The target is a post-transcriptional regulator from Bacillaceae.

Target sequence: MTHPFISASKELIQPVLSSKMEEFHMLGYEEVTENDLLSYLEMKKWKKERELSLHQVVNDILSVKITQVMSYVTIESYKSDMFSSVNNGEDWKELLK

Starting minibinder, 63 residues: VKALRKRFARLGKKIMDPFKHMKAKNPEHPQVKMVSEEDFEDFLTPALDERMKELERKKKALQ

Modelled complex:
């Protein structure tokens, strides 16, 4: 679920997102998408915040590290596989190690 | 070095221009209501400069 402030701010933050994506690509991580970055930020930074400011959002985007995004994307891939492949219980915590 | 500085200067403008436009048209917009143009630019300029310098260091380390 996208934070309402983020949806309303998309025009303002889009240049920051695009610049961050170019930064990742300059460092050799062309496989990372803007959706990956946004999903990471929504889940790790913005989902639990009741109020966001433009300062906070811009700073969060600028400070993201590629290793954090890649780790997040990998873990989410494992969770998706577990739901698709296994309906037996909550053994997915072992896979997140 | 000079290419990265130009890129970040352009990024600063790309962020500030829409902010200034939105604040002029709708100063009560939640995204801009509590933030003056000057305060936002004073925050943004050093934040972008720090990111430029860090990226320069990372590219140097890859050489």
């Amino acid at each position: 679920m996208t934070h309402p402030f983020i949806s309303a701010s998309k025009e303002l933050i889009q240049p920051v997102l695009s610049s961050k994506m170019e930064e990742f690509h300059m460092l050799g991580y062309e496989e990372v998408t803007e959706n990956d970055l946004l999903s990471y930020l929504e889940m790790k930074k913005w989902k639990k915040e009741r109020e966001l400011s433009l300062h906070q959002v811009v700073n969060d985007i600028l400070s993201v590290k590629i290793t954090q995004v890649m780790s997040y994307v990998t873990i989410e891939s494992y969770k998706s596989d577990m739901f698709s492949s296994v309906n037996n219980g909550e053994d997915w915590k072992e896979l997140l190690k | 070095v000079k290419a990265l500085r130009k890129r970040f200067a352009r990024l600063g403008k790309k962020i500030m221009d829409p902010f200034k436009h939105m604040k002029a048209k709708n100063p009560e917009h939640p995204q801009v209501k509590m933030v003056s143009e000057e305060d936002f630019e004073d925050f943004l300029t050093p934040a972008l400069d720090e990111r430029m310098k860090e990226l320069e260091r990372k590219k140097k380390a890859l050489q």

All structures and binding outcomes here are computational predictions, and none has been measured.

## Step 1: Phe43His

With Phe43His, computed binding goes down. Phe43, in the binder's second helix, rests against target His55, Val58 and Asn59. The variant has no reliably modelled pose, but a smaller, more polar ring probably covers this patch less well. Phe43 stays.

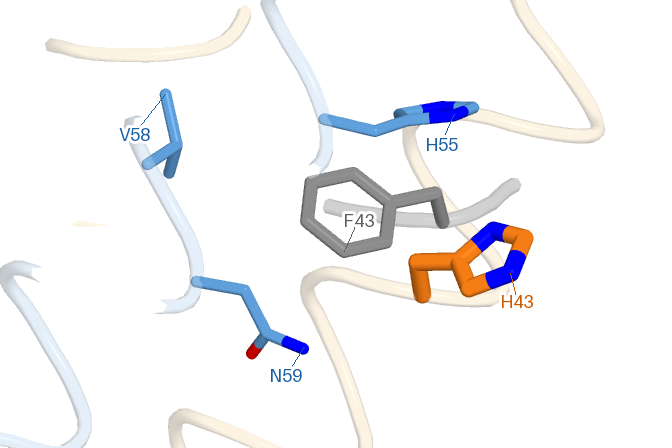
Phe43His, with the old side chain in gray, the new one in orange, and target His55, Val58 and Asn59 in blue. Each close-up shows one of several predicted models, with close polar atoms joined by dashes; the discussion ignores those that don't recur across predictions.

## Step 2: Pro18Ala

Pro18Ala is expected to enhance affinity and is carried forward. In the first helix, proline only grazes target Leu12, whereas alanine packs against both Glu11 and Leu12. Binder Ile15 and Phe19 also reach that leucine, and binder His21 hydrogen-bonds to the glutamate, though binder Gln31 loses some packing. Proline cannot donate a backbone hydrogen bond, so removing it may let the helix seat better.

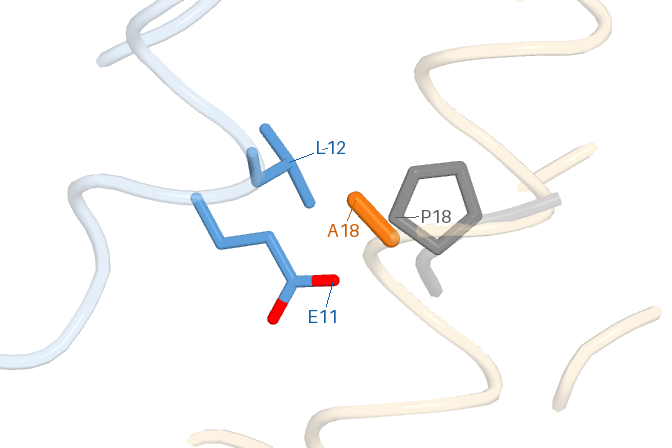
Pro18Ala beside target Glu11 and Leu12.

## Step 3: His21Arg

His21Arg leaves computed binding about level and is not kept. This first-helix position trades a hydrogen bond to target Glu11 for a salt bridge. The cost of desolvating the charges may cancel their attraction.

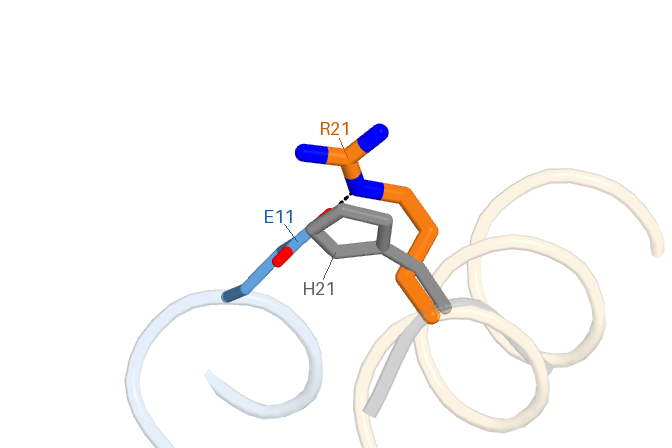
His21Arg with target Glu11.

## Step 4: Lys59Leu

Lys59Leu is predicted to be tolerated, without a gain. Near the end of the second helix, leucine packs against target Met26 and Leu27, which lysine only brushes. Extra nonpolar contact here seems to be worth little, and the binder keeps Lys59.

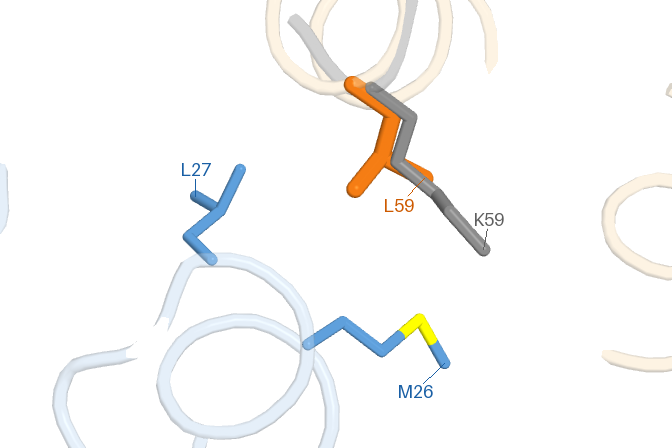
Lys59Leu near target Met26 and Leu27.

## Step 5: Arg7Lys + Lys58Ile

Arg7Lys + Lys58Ile roughly matches the best design so far in silico. In the first helix, lysine preserves the salt bridge to target Glu22 but loses arginine's packing on Met26. In the second, isoleucine hardly reaches target Leu27, where the longer lysine rests. Neither swap is kept.

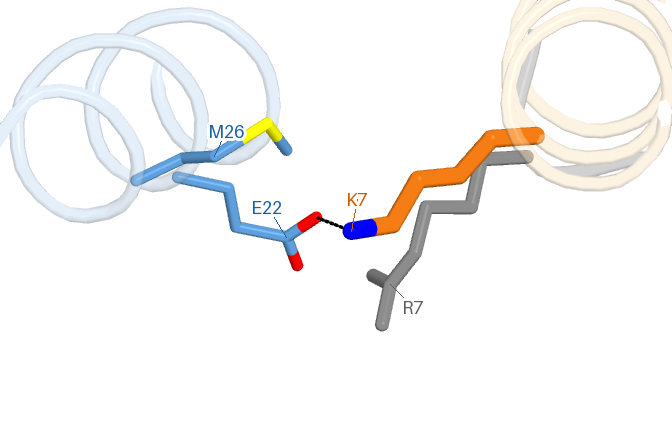
Arg7Lys with target Glu22 and Met26.

## Step 6: Phe19Asp

Phe19Asp is predicted to be severely damaging. Phe19 extends from the first helix onto target Leu12 and Leu54, and the aspartate variant cannot be placed with confidence. A short, charged side chain is presumably a poor partner for these leucines.

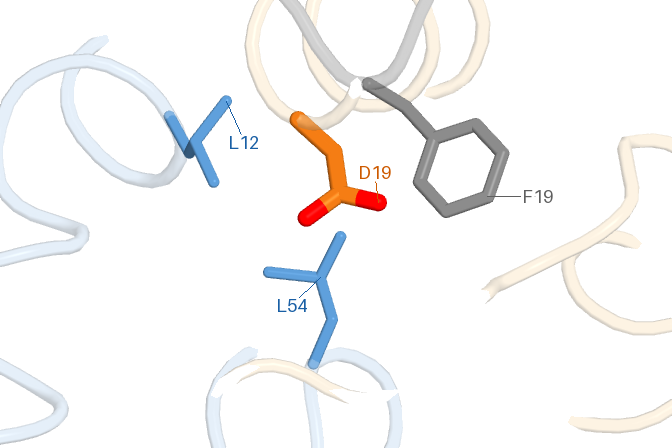
Phe19Asp with target Leu12 and Leu54.

## Step 7: His21Arg + Met34Asn

With His21Arg + Met34Asn, computed binding goes up sharply, and both swaps are carried forward. Arg21 forms a salt bridge to target Glu11, while loop position 34 has no lasting target contact before or after. Binder Met22, His29 and Pro30 gain packing on target Leu54, Ala8 and Phe5, respectively.

Since His21Arg alone is neutral in step 3, the gain appears to need Asn34, by itself or together with Arg21. It may act indirectly by changing how the loop sits.

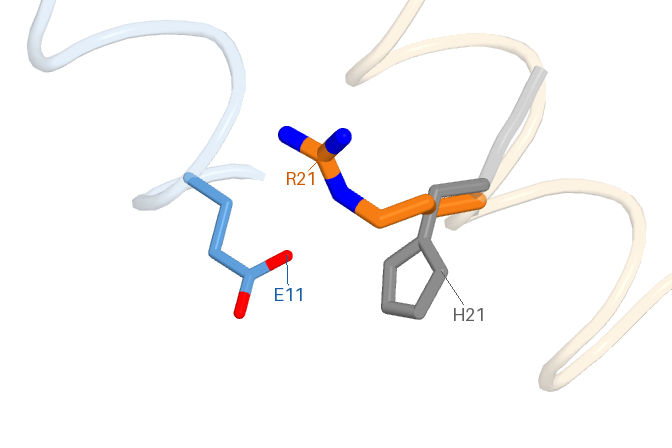
His21Arg next to target Glu11.

## Step 8: Phe19Leu + Leu62Phe

Phe19Leu + Leu62Phe underperforms the best design so far by a wide margin in silico. Leu19 only skims target Leu12 and Leu54, and near the binder's C terminus, Phe62 loses leucine's contact with target Leu27. The swaps are not separated, but alongside step 6 this suggests that position 19 needs bulk as well as hydrophobicity.

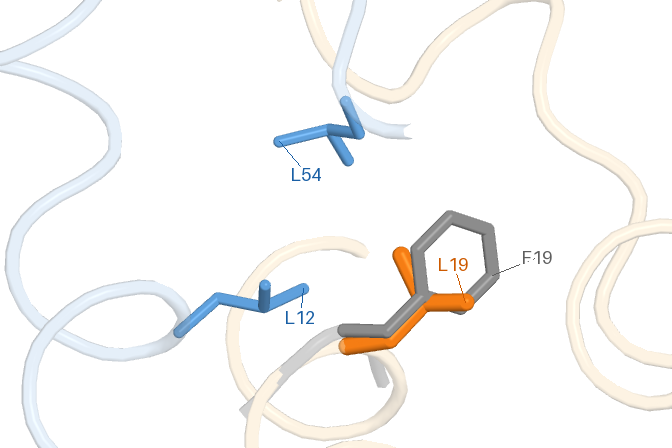
Phe19Leu beside target Leu12 and Leu54.

## Step 9: Leu11Val + Leu55Met

Leu11Val + Leu55Met has little effect on predicted affinity and is set aside. In the first helix, valine keeps target Ser19 but loses Pro15, which binder Ile15 picks up. In the second, methionine adds target Met26 to the existing contacts with Glu23 and Leu27. These conservative swaps seem mainly to redistribute packing.

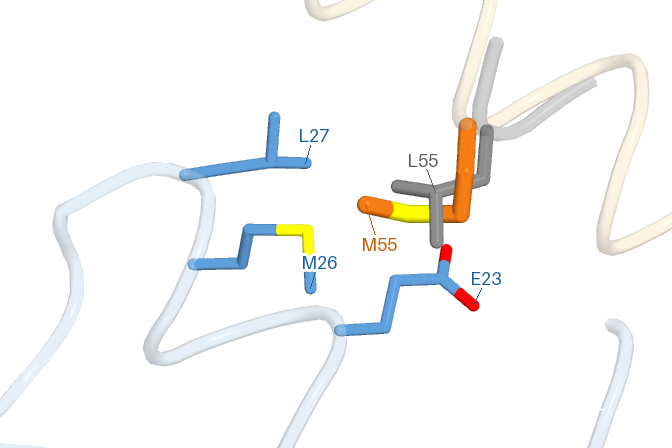
Leu55Met with target Glu23, Met26 and Leu27.

## Step 10: Pro30Ala

Pro30Ala is expected to reduce affinity. Alanine loses the loop proline's contact with target Phe5, and neighboring binder His29 comes away from target Phe5 and Ala8. Proline's rigidity probably helps shape this loop, in contrast to its effect within the helix at position 18.

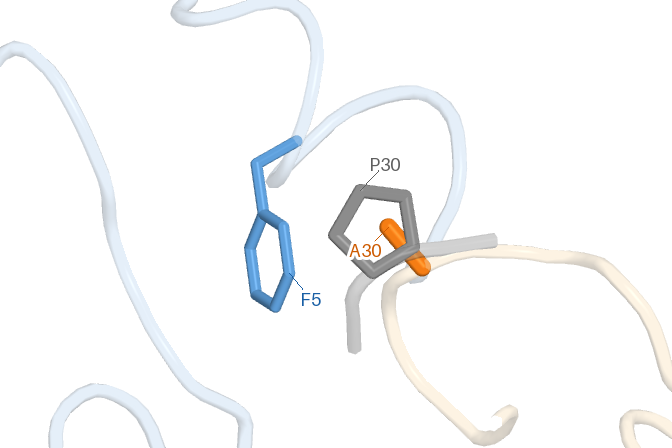
Pro30Ala near target Phe5.

## Step 11: Gln31Phe

Gln31Phe sends computed binding steeply down. The loop glutamine hydrogen-bonds to the backbone of target Phe5 and Leu52 while packing on Phe5 and Leu54. Phenylalanine touches a broader target patch, adding Ser9, Leu12, Ser53 and Val57, but its ring cannot make those hydrogen bonds. The extra packing apparently does not compensate.

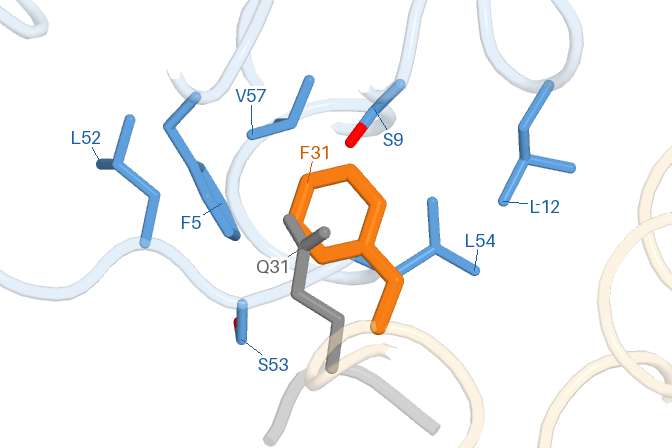
Gln31Phe among target residues including Phe5, Leu12, Leu52 and Leu54.

## Step 12: Gln31Leu

Gln31Leu is predicted to be highly damaging. Leucine is close to glutamine in size and packs on target Phe5, Ser9 and Leu54, yet the backbone hydrogen bonds are again missing. Their loss explains both swaps at this position better than crowding alone, so the binder keeps Gln31.

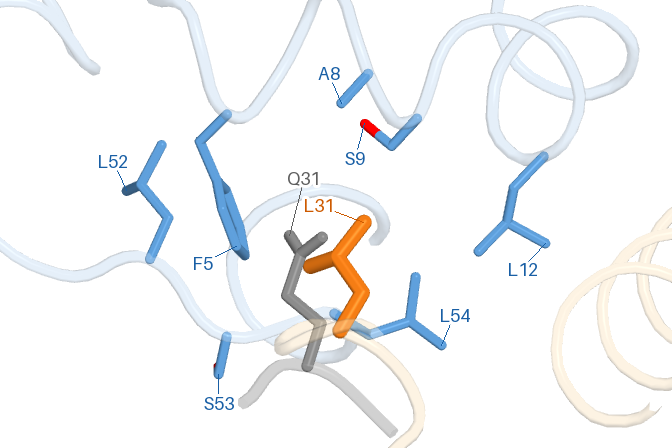
Gln31Leu among target residues including Phe5, Ser9, Leu52 and Leu54.

## Step 13: Val1Ser + Ala47Leu

Val1Ser + Ala47Leu strongly outperforms the best design so far in silico, and both swaps are kept. In the second helix, Ala47 scarcely reaches target Asn59 and Leu62, while Leu47 packs on that leucine, taking over from binder Leu48. Binder Phe40 also gains contact with target His55. Position 1 has no stable target contact in either form, so better hydrophobic filling at 47 is a plausible explanation, though neither swap is tested alone.

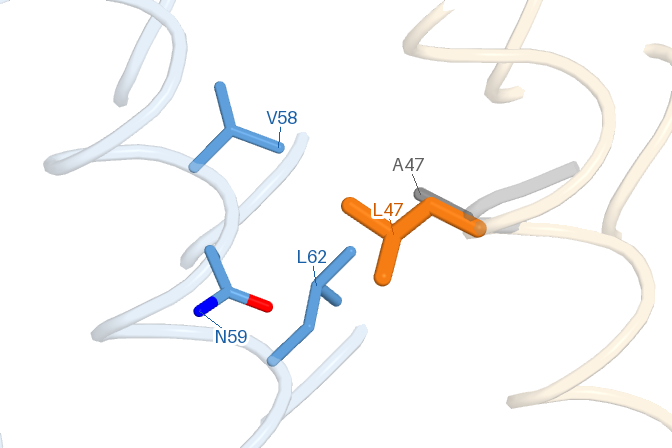
Ala47Leu with target Val58, Asn59 and Leu62.

## Step 14: His29Met + Val32Phe

His29Met + Val32Phe lowers computed binding. In the loop, Met29 keeps target Phe5 but loses Ala8. Phe32 packs on target Phe5, Leu12 and Leu54, where valine only brushes Leu54. Meanwhile, binder Ile15 and Met22 lose target Leu12, so the new ring may be displacing existing packing. Either swap could be responsible.

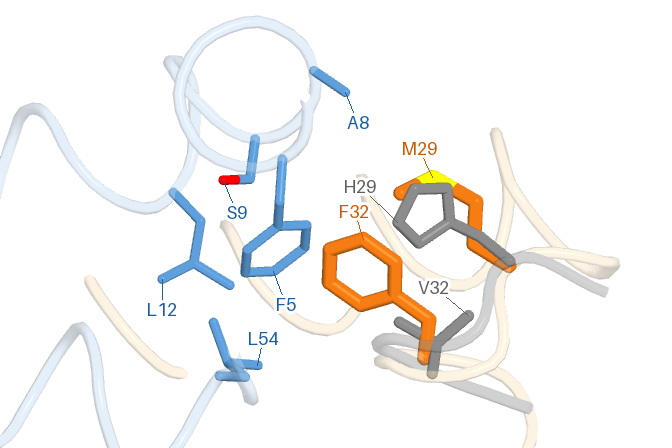
Val32Phe and His29Met with target Phe5, Ala8, Ser9, Leu12 and Leu54.

## Step 15: Leu11Ile + Ala18Val

Leu11Ile + Ala18Val is expected to reduce affinity greatly. Ile11 keeps target Ser19 and loses Pro15, while Val18 touches target Glu11 and Leu12 just as alanine does. These contacts do not explain so large a drop. Both new residues are beta-branched and less favorable in a helix. Valine at 11 is tolerated in step 9, which casts suspicion on position 18 without proving it.

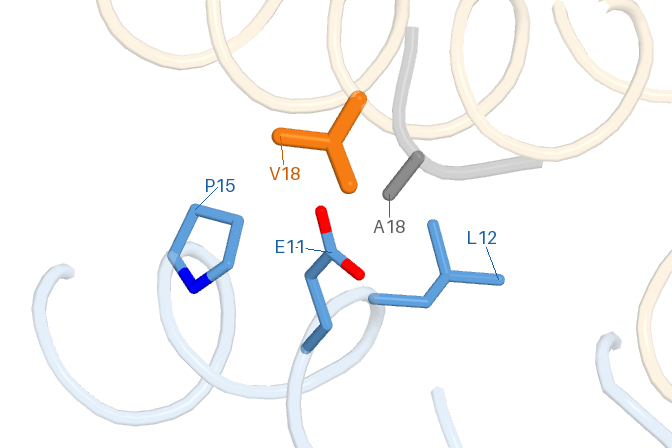
Ala18Val beside target Glu11, Leu12 and Pro15.

## Step 16: Arg7Asn + Lys59Tyr

Arg7Asn + Lys59Tyr leaves predicted affinity essentially unchanged and is not kept. Asn7 gives up the salt bridge to target Glu22 and the packing on Met26, and binder Arg51 loses its bridge to target Glu23. Binder Tyr59 and Leu55 now cover target Met26. Either that packing compensates or these salt bridges contribute little.

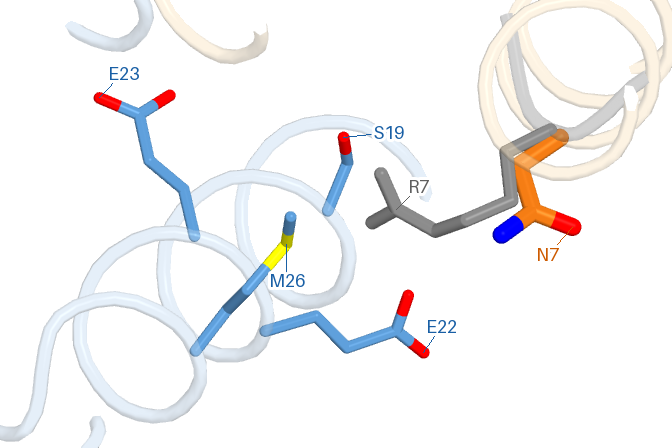
Arg7Asn with target Ser19, Glu22, Glu23 and Met26.

## Step 17: Gln31Leu + Val35Tyr

With Gln31Leu + Val35Tyr, computed binding falls heavily. Leu31 packs on target Phe5, Ser9 and Leu12 without glutamine's hydrogen bonds. Further along the loop, Tyr35 loses valine's contact with target His55, and binder Phe19 also comes off target Leu54. Gln31Leu is very damaging by itself in step 12, so the tyrosine's share is unclear.

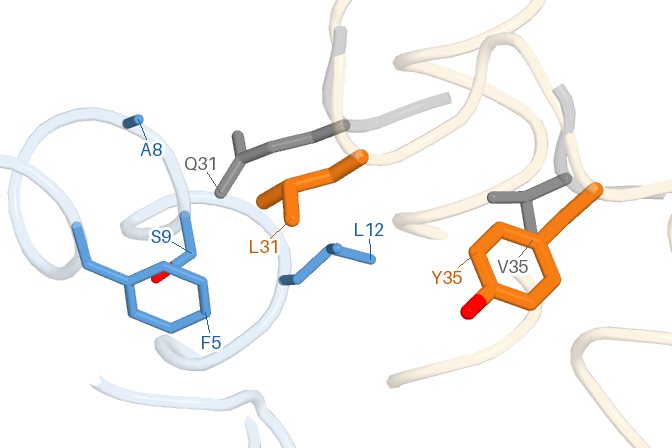
Gln31Leu + Val35Tyr, with the old binder overlaid on the new pose, near target Phe5, Ala8, Ser9 and Leu12.

## What the predictions favor

The best design overall comes from step 13 and carries Val1Ser + Pro18Ala + His21Arg + Met34Asn + Ala47Leu. It far outperforms the start in silico, with a confidently modelled interface.

Final sequence: SKALRKRFARLGKKIMDAFKRMKAKNPEHPQVKNVSEEDFEDFLTPLLDERMKELERKKKALQ

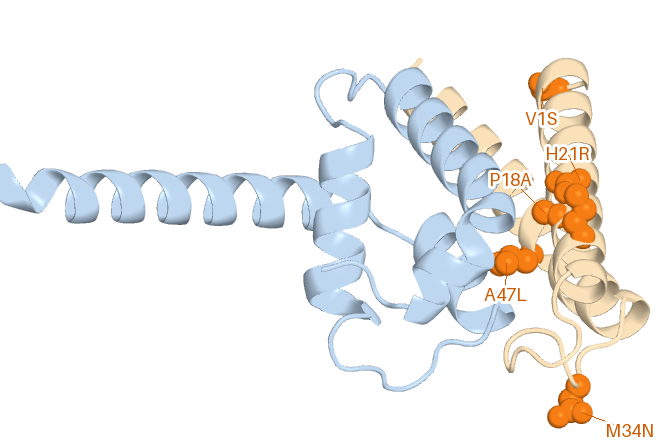
The final complex, with the target in pale blue, the binder in pale orange and side chains that differ from the start as orange spheres.

The predictions favor large hydrophobic side chains on the target's nonpolar helical surface: binder Phe19 on target Leu12 and Leu54, binder Phe43 on target His55 and Val58, and probably binder Leu47 on target Leu62. In the binder's loop, they favor Gln31 for its hydrogen bonds to the target backbone and Pro30 against target Phe5. Small, helix-friendly alanine suits binder position 18, and Asn34 paired with Arg21 is advantageous in the models.

Binder positions 7, 55, 58 and 59, facing the target from Glu22 to Leu27, accept the swaps tried with no predicted gain. The changes to avoid are smaller or more polar residues at binder positions 19 and 43, proline and possibly valine at 18, and nonpolar replacements for Gln31, even when they touch more of the target.